Designing an antibody Fv against bacterial RlpA

The target is RlpA, a probable endolytic peptidoglycan transglycosylase from bacteria. The sequence used here may cover just one domain of it.

Target sequence: MRLLKFVCFSSVLGLLYACSPKVSQQGKASYYADKFDGRKTASGEIFRNHKLTAAHKTLPFGTKVKVTNLNNGKTVKVRVNDRGPFVAGRIIDLSKKAAKKIDIDKEGVAKVKITYKK

The site spans helix, strand and loop. It mixes aromatic target residues such as Y32, F36 and F86 with charged ones such as R39, K57, R90 and D93.

Starting heavy and light chains: VH: QVQLQQSGPRLVRPSQTLSLTCAISGDSVDFDFYSWSWIRQSPSRGLEWLGRTLFDPFPSNDYAVSVKSRITVNPDTSRNQFTLQLNSVTPEDTALYYCARNINRRMSYSNSSGYWGQGTLVTVSS VL: QSALTQPASVSGSPGQSITISCTGTSSDIGGFNWVSWYQQHPDKAPKVLLYEVSKRPSGVSSRFSGSKSGNTASLTISGLQAEDQADYHCSSWSDNVSTVFGGGTKLTVL

Predicted structure:
Amino acid sequence: MRLLKFVCFSSVLGLLYACSPKVSQQGKASYYADKFDGRKTASGEIFRNHKLTAAHKTLPFGTKVKVTNLNNGKTVKVRVNDRGPFVAGRIIDLSKKAAKKIDIDKEGVAKVKITYKK
Amino acid sequence: QVQLQQSGPRLVRPSQTLSLTCAISGDSVDFDFYSWSWIRQSPSRGLEWLGRTLFDPFPSNDYAVSVKSRITVNPDTSRNQFTLQLNSVTPEDTALYYCARNINRRMSYSNSSGYWGQGTLVTVSS
Amino acid sequence: QSALTQPASVSGSPGQSITISCTGTSSDIGGFNWVSWYQQHPDKAPKVLLYEVSKRPSGVSSRFSGSKSGNTASLTISGLQAEDQADYHCSSWSDNVSTVFGGGTKLTVL
């Protein structure tokens, strides 16, 4: 911790000092059904199964989120472009491509940790 | 036009199971744009959300903590309906019971109950 | 007890404006913008007046408006009319339970 603060005072540390603290959240994740491919998301962007995107209840659209499957440790990075899910305990829903990268199957509601910058 | 039609017994004895059915017309119970809820109303507690069933993208249920140990909400896609079962009822479960459709999809912020059944007053008494 | 707190009753005269409050926590009203308001006349099912804090469904008068600040949502009814006499309920998404309701407010038009 103190070494990171010391490194932040170098002439390059202005870039590191601009880094926001990372936040984490744990909960359940699932993914979009195929029928949503081509539909407009809450951000106005068209949802695509093959893009690395996600739904989150409150994060600003465009937020980049690292999703870790807590059962196997696999990770994927996604961009928030939609709202939801509206299921208690479920914190993020993934595009099918993102879900496959961390081994969530079509029956998969998996425990995840998400990490993002404020 | 979407309609929700309730049916079931209006008198249930203590310790038995309260069972109600909500038949849906003009929509489909397995449409993953909506969720399907049971809500009850009593003078002492007002409106109380009990639980719901939804397909998002898989069949799932959410239940209120107060009844979670006693409640089951089941969709029946073949009959286009959903049911409430509340086990081990007591006189405290006497209420006017409603089924309702909620908009509860990822691509909408709405979480309102726009369509309600007609209501069923269920009395729990010896 | 109701998860959201509403006054038990409010009253107003025809033509006046009234406001009904609905107070929750950071886990519901404070944390999300999914507040709904319902009007319920005697012996009728509730009817949605507002959703997503301030949005009106088609067919709902612009006399009904909504807002929130912090953990409190508000329904304002302007130009009170006799037919506005009813019970009013708020609801919100809650992280732990899906949907929570207020205890309801009886509006009397004098």
């Amino acid at each position: 911790m103190r070494l990171l603060k010391f490194v932040c005072f170098s002439s390059v540390l202005g870039l590191l000092y601009a880094c926001s603290p990372k936040v984490s959240q744990q909960g359940k994740a699932s993914y979009y059904a195929d029928k949503f491919d081509g539909r407009k998301t809450a951000s106005g962007e068209i949802f695509r199964n093959h893009k690395l995107t996600a739904a989150h209840k409150t994060l600003p659209f465009g937020t980049k989120v690292k999703v870790t499957n807590l059962n196997n440790g696999k990770t994927v990075k996604v961009r928030v472009n939609d709202r939801g899910p509206f299921v208690a305990g479920r914190i993020i829903d993934l595009s099918k491509k993102a879900a496959k990268k961390i081994d969530i199957d079509k029956e998969g509601v998996a425990k995840v940790k998400i990490t993002y910058k404020k | 036009q979407v309609q929700l039609q309730q049916s079931g017994p209006r008198l249930v004895r203590p310790s038995q199971t309260l069972s109600l059915t909500c038949a849906i017309s003009g929509d489909s119970v397995d449409f993953d744009f909506y969720s399907w809820s049971w809500i009850r109303q009593s003078p002492s507690r007002g409106l109380e959300w009990l639980g719901r069933t939804l397909f998002d993208p898989f069949p799932s249920n959410d239940y209120a903590v107060s009844v979670k140990s006693r409640i089951t909400v089941n969709p029946d896609t073949s009959r286009n309906q959903f049911t409430l079962q509340l086990n081990s009822v007591t006189p405290e479960d006497t209420a006017l019971y409603y089924c309702a459709r909620n908009i509860n999809r990822r691509m909408s912020y709405s979480n309102s109950s726009g369509y309600w059944g007609q209501g069923t007053l269920v009395t729990v008494s010896s | 007890q109701s998860a959201l707190t509403q006054p038990a009753s409010v009253s107003g005269s025809p033509g006046q404006s009234i406001t009904i409050s609905c107070t929750g926590t950071s886990s519901d009203i404070g944390g999300f913008n999914w507040v709904s308001w319902y009007q319920q006349h005697p012996d009728k099912a509730p009817k949605v007046l507002l959703y997503e804090v301030s949005k009106r469904p088609s067919g709902v008068s612009s006399r009904f408006s909504g807002s929130k600040s912090g953990n409190t949502a508000s329904l304002t009814i302007s130009g009170l009319q006799a037919e506005d006499q009813a019970d009013y309920h708020c609801s919100s998404w809650s992280d732990n339970v899906s949907t929570v309701f207020g205890g309801g407010t009886k509006l009397t038009v004098l």

Residues are numbered sequentially along each chain rather than by an antibody scheme. Nothing was tested in the laboratory, so all structures and effects on binding are a model's predictions. The starting design, which the model cannot place reliably on the target, serves at first as the best design so far.

1. What follows from mutating heavy-chain D to Y at position 56 and M to R at position 107? Result: The pair is predicted to diminish binding and is dropped. It removes a negative charge from CDR-H2 and adds a positive one to CDR-H3. Neither design has a dependable placement, so contacts cannot explain the decline.

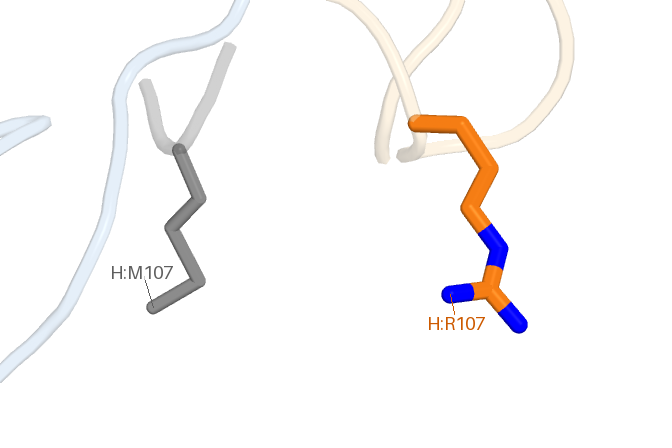
Heavy-chain M to R at position 107, with the old binder laid onto the new pose, the old side chain gray and the new one orange; target residues, blue in these close-ups, are too distant to appear here. Here and below, any dashes link polar atoms that lie close in one sampled model; a bond that most other predictions lack is treated as absent in the text.

2. How does light-chain G to Q at position 31 fare? Result: It is inferior by the score, and the starting design stays. Replacing glycine may restrict the shapes open to CDR-L1, but the complex remains too uncertain to check that idea.

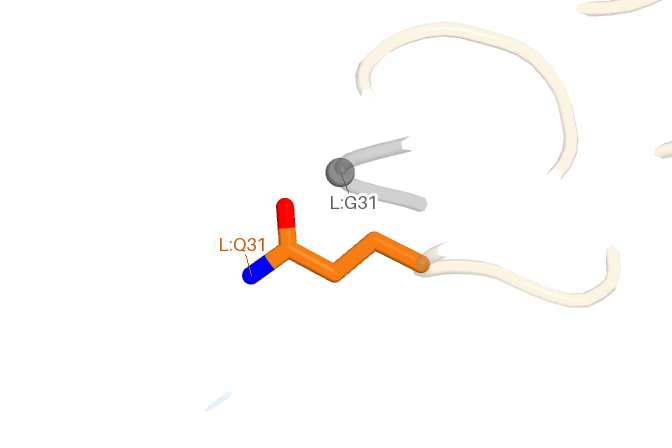
Light-chain G to Q at position 31, with no target residue near enough to draw.

3. What is the effect of heavy-chain R to A at position 52? Result: It is predicted to be tolerated, with about no change, and is not kept. A long, positive CDR-H2 side chain shrinks to a methyl group that makes no consistent contact with the target.

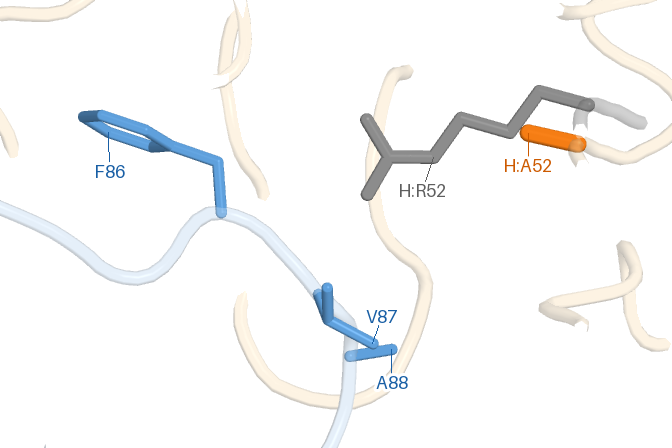
Heavy-chain R to A at position 52, with target F86, V87 and A88.

4. What happens with heavy-chain F to D at position 58 plus light-chain W to L at position 93? Result: The combination is computed to be unfavorable and is discarded. CDR-H2 and CDR-L3 each give up an aromatic side chain. Lost nonpolar surface is a possible cause, though there is no trustworthy pose to confirm it.

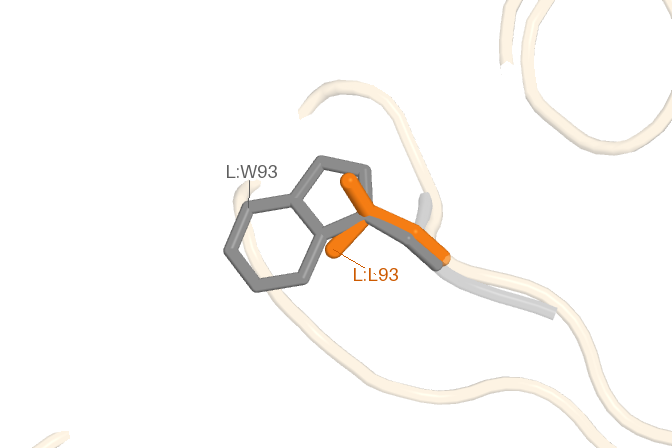
Light-chain W to L at position 93, with the old binder laid onto the new pose and no target residue in range.

5. How do heavy-chain D to E at position 32 and L to D at position 54 perform together? Result: They are predicted to diminish binding, and neither is retained. One lengthens an acidic side chain in CDR-H1, while the other puts a charge at a nonpolar position in CDR-H2. The binder's placement is still unresolved, leaving the cause open.

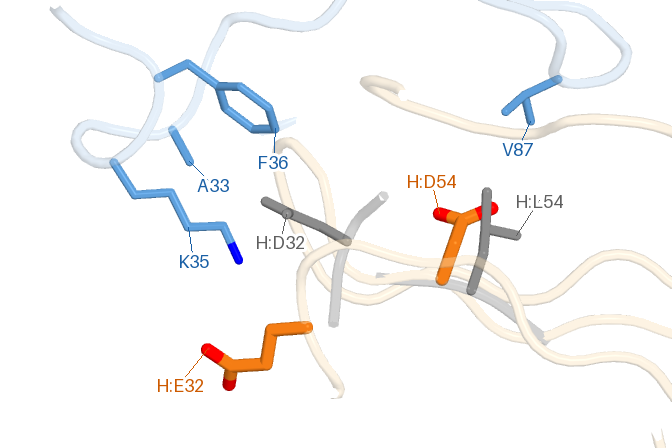
Heavy-chain D to E at position 32 and L to D at position 54, with target A33, K35, F36 and V87.

6. What does heavy-chain M to Y at position 107 do? Result: It is predicted to be damaging, so methionine stays. A flexible CDR-H3 side chain gives way to a bulky ring, but no reliable contacts show why that matters.

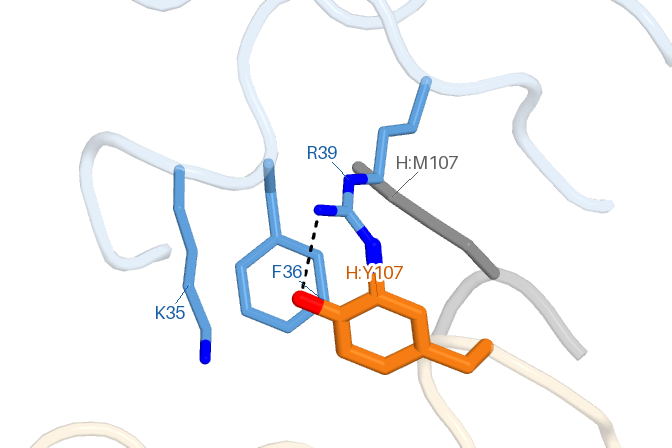
Heavy-chain M to Y at position 107, with the old binder laid onto the new pose near target K35, F36 and R39.

7. How does light-chain S to R at position 98 compare with the best design so far? Result: It is inferior by the score and is set aside. The mutation adds bulk and positive charge to CDR-L3. With the pose still unsettled, no particular interaction can be blamed.

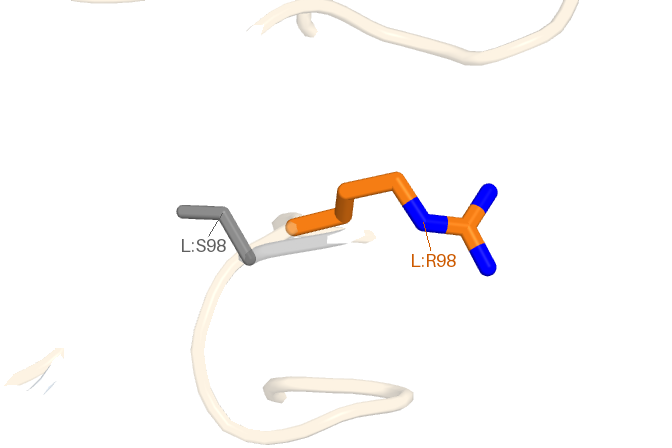
Light-chain S to R at position 98, with no target residue close enough to show.

8. What comes of heavy-chain N to L at position 104? Result: It is predicted to boost binding and becomes the best design so far. The binder can now be placed on the target, where this CDR-H3 leucine grazes target F86. A nonpolar side chain plausibly suits that ring better than an amide does, although so light a touch may not explain the whole gain.

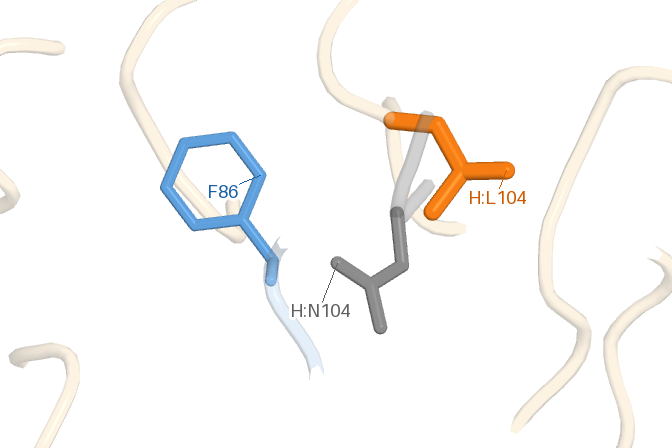
Heavy-chain N to L at position 104, beside target F86.

9. What happens on adding heavy-chain S to A at position 108 and light-chain W to Y at position 34? Result: The pair is computed to be favorable, and both are carried forward. In CDR-H3, the serine has no lasting contact, whereas the alanine brushes target A42 and D82. In CDR-L1, the tryptophan lies against target R83 and F86. The tyrosine keeps the F86 contact, rests against target K57 and hydrogen-bonds to its backbone. Elsewhere, heavy-chain M107 meets target Y32, while heavy-chain R105 gives up a salt bridge to target D93 and escapes the like charge of target R90. Tyrosine's pairing of a ring with a hydroxyl may suit this spot, but the credit cannot be divided between the mutations.

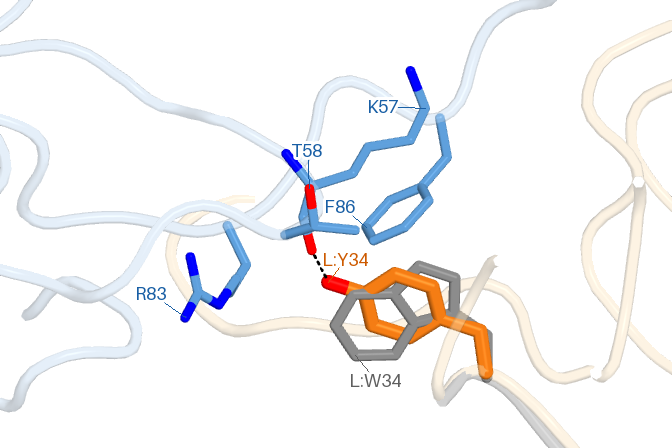
Light-chain W to Y at position 34, with target K57, T58, R83 and F86.

10. How does the design respond to light-chain V to N at position 97? Result: The mutation is predicted to diminish binding sharply and is rejected. The CDR-L3 valine has no consistent target partner, and the asparagine reaches target A88. However, heavy-chain P57 parts from target Y31, light-chain F32 from target K57, and light-chain W93 from target V87. The valine may support a loop shape that positions other residues, so a new local contact can come at a wider cost.

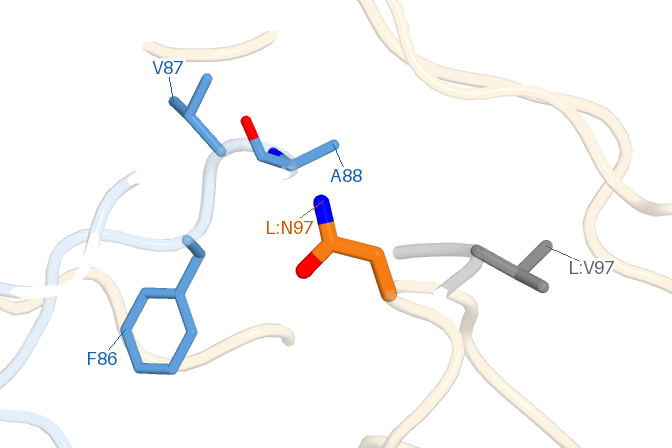
Light-chain V to N at position 97, with target F86, V87 and A88.

11. What if heavy-chain R to P at position 105 accompanies light-chain V to N at position 97? Result: The pair is computed to be strongly unfavorable and is dropped. The CDR-H3 arginine sits near the like charge of target R39, yet the variant without it has no reliable pose at all. Proline may distort the loop, but the light-chain mutation is already very costly alone, so proline's share is unknown.

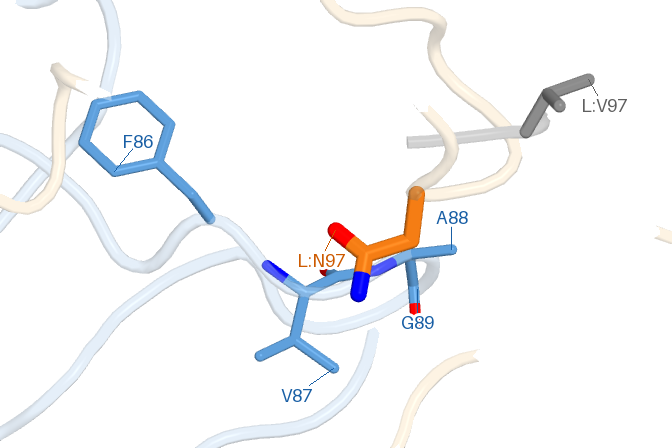
Light-chain V to N at position 97, with the variant laid onto the earlier design's pose near target F86, V87, A88 and G89.

12. What is the effect of heavy-chain D to Q at position 56? Result: It is predicted to be damaging, and aspartate stays. This CDR-H2 aspartate makes a backbone hydrogen bond with target R90, although it also lies near the like charge of target D93. Glutamine only skims R90. Heavy-chain D32 and F33 also lose their hold on target K35, and heavy-chain M107 leaves target Y32. Relieving the repulsion apparently does not repay these losses.

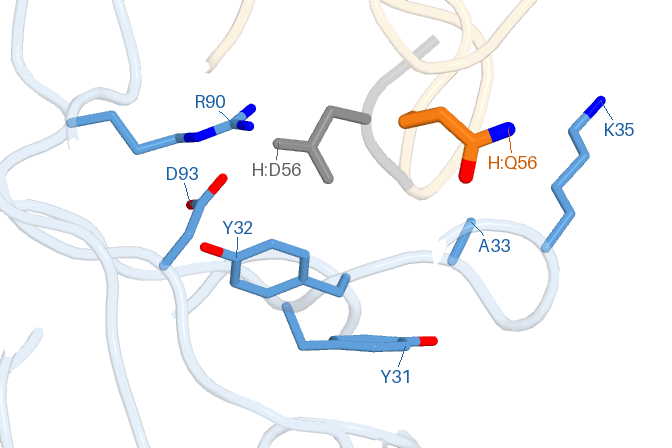
Heavy-chain D to Q at position 56, with target Y31, Y32, A33, K35, R90 and D93.

13. How do heavy-chain R to F at position 52 and Y to F at position 109 fare? Result: They are predicted to be tolerated, leaving the design about level, and are not adopted. Heavy-chain position 52 trades a hydrogen bond to the backbone of target F86 for nonpolar contact with target V87. In CDR-H3, the ring at position 109 goes from resting on target F86 to grazing it. Heavy-chain S60 gains a hydrogen bond to target R90 as heavy-chain D56 loses its own, so gains and losses may cancel.

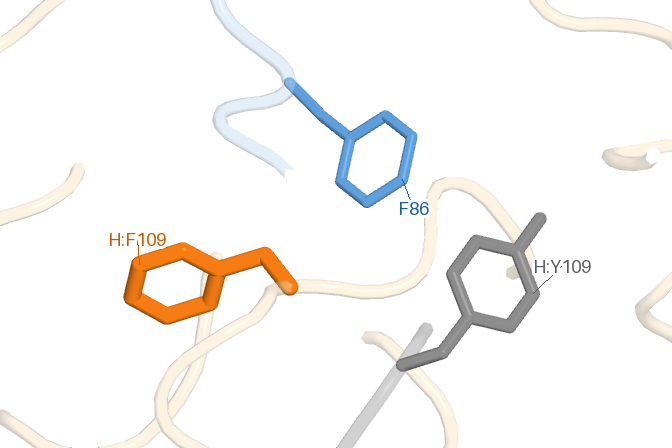
Heavy-chain Y to F at position 109, with the old binder laid onto the new pose beside target F86.

14. What does light-chain N to D at position 96 do? Result: It is about equal by the score, and the best design so far is unchanged. Neither side chain steadily engages the target from this CDR-L3 position, which probably explains why the added charge matters little.

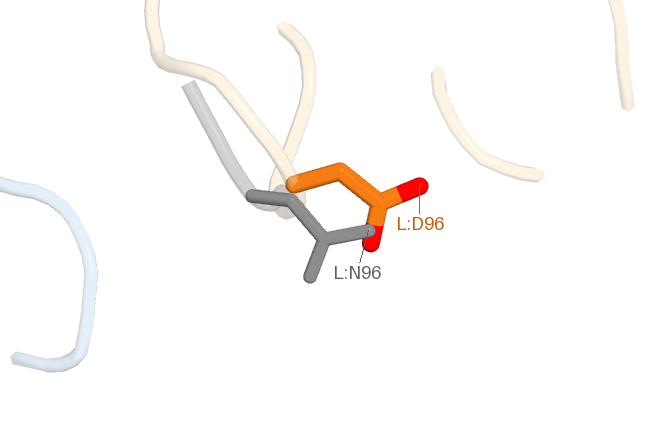
Light-chain N to D at position 96, with no target residue within drawing distance.

15. What follows from heavy-chain Y to H at position 109? Result: It is predicted to boost binding greatly and is carried forward. The tyrosine leans on target F86, whereas the histidine lies along target K40 and hydrogen-bonds to its backbone. Heavy-chain L104 now settles against target F86, and heavy-chain R106 against target A55 and D93, although heavy-chain F33 loses target K35. The smaller polar ring seems to let CDR-H3 seat more closely. Phenylalanine, tried here in round 13, has no side-chain group for such a hydrogen bond.

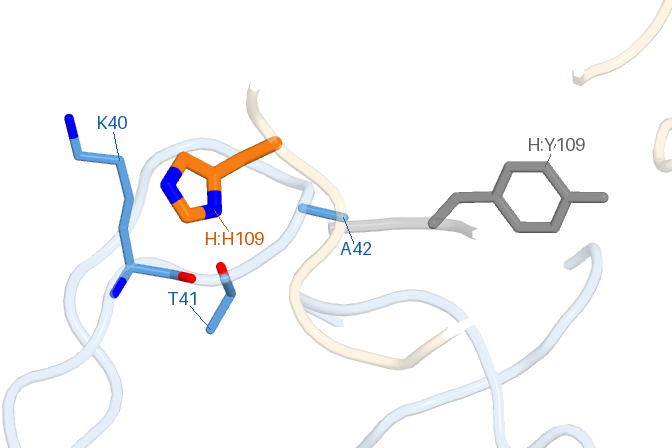
Heavy-chain Y to H at position 109, with the old binder laid onto the new pose near target K40, T41 and A42.

16. How does heavy-chain R to F at position 106 perform? Result: It is far inferior by the score and is discarded. The CDR-H3 arginine fits against target Y32, A55 and D93 and forms a salt bridge with D93. Phenylalanine cannot pair with that charge and contacts target K40 instead. Heavy-chain L104 loses target F86, and heavy-chain M107 loses target T41 and F47. New contacts from heavy-chain F33, D62 and N111 do not compensate, suggesting that the arginine anchors the loop.

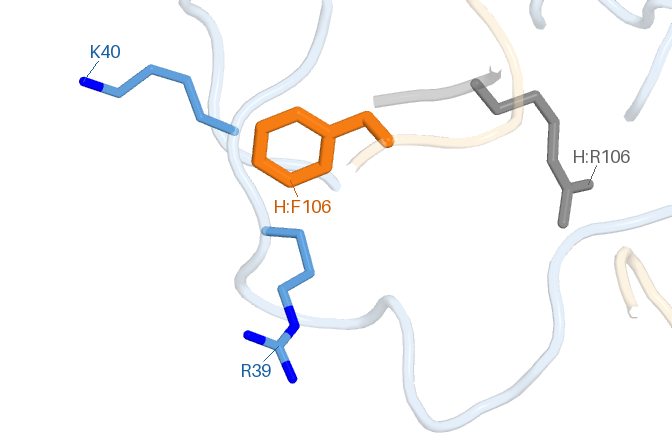
Heavy-chain R to F at position 106, with the old binder laid onto the new pose near target R39 and K40.

17. What happens with heavy-chain R to M at position 105 and M to Y at position 107? Result: Together they are predicted to be severely damaging, and neither is kept. Heavy-chain position 105 stays peripheral, exchanging faint contact with target R83 and F86 for faint contact with target R39. Heavy-chain M107 nestles among target Y32, F36, R39, K40, T41 and F47, with a backbone hydrogen bond to target D82. Tyrosine retains only Y32 and F36. Heavy-chain F33 regains target K35, but heavy-chain L104 and R106 lose packing. A rigid ring probably fits this pocket poorly, in keeping with round 6, though the two mutations are not separated here.

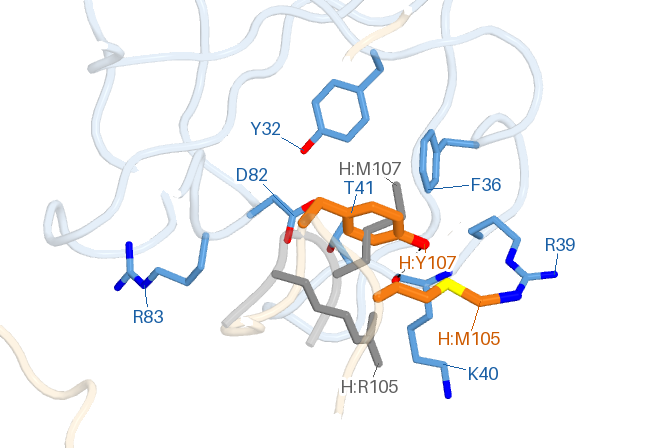
Heavy-chain M to Y at position 107 and R to M at position 105, with target Y32, F36, R39, K40, T41, D82 and R83.

The best design overall comes from round 15. It carries heavy-chain N to L at position 104, S to A at position 108 and Y to H at position 109, plus light-chain W to Y at position 34. It is far superior to the start by the score, and its interface is predicted with confidence.

Final sequences: VH: QVQLQQSGPRLVRPSQTLSLTCAISGDSVDFDFYSWSWIRQSPSRGLEWLGRTLFDPFPSNDYAVSVKSRITVNPDTSRNQFTLQLNSVTPEDTALYYCARNILRRMAHSNSSGYWGQGTLVTVSS VL: QSALTQPASVSGSPGQSITISCTGTSSDIGGFNYVSWYQQHPDKAPKVLLYEVSKRPSGVSSRFSGSKSGNTASLTISGLQAEDQADYHCSSWSDNVSTVFGGGTKLTVL

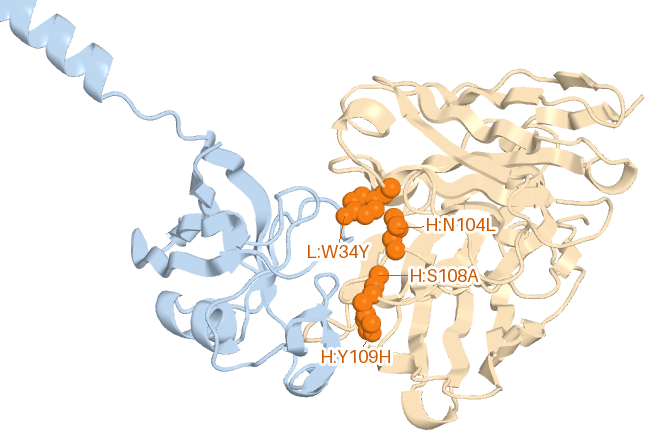
The whole final complex, with the target pale blue, the binder pale orange and the side chains that differ from the start as orange spheres.

Against this target, the predictions favor an interface centered on CDR-H3. On the heavy chain, that means a nonpolar leucine at 104 for target F86, an arginine at 106 for target D93, a flexible methionine at 107 for the pocket around target Y32, F36 and F47, and a histidine at 109 for the backbone of target K40. On the light chain, aromatic F32, Y34 and W93 cover the patch formed by target K57, T58 and F86 to A88. The benefit of light-chain Y34 is seen only together with heavy-chain A108.

Around this core, acidic heavy-chain D30, D32 and D56 form modelled salt bridges with target R39, K35 and R90, respectively. Nonpolar heavy-chain F33, L54, P57 and F58 add further packing, though most of these surrounding positions are never varied alone.

The predictions argue against phenylalanine at heavy-chain 106, tyrosine at heavy-chain 107 and removal of the acid at heavy-chain 56. They also disfavor asparagine at light-chain 97, where valine appears to matter even without a steady contact of its own.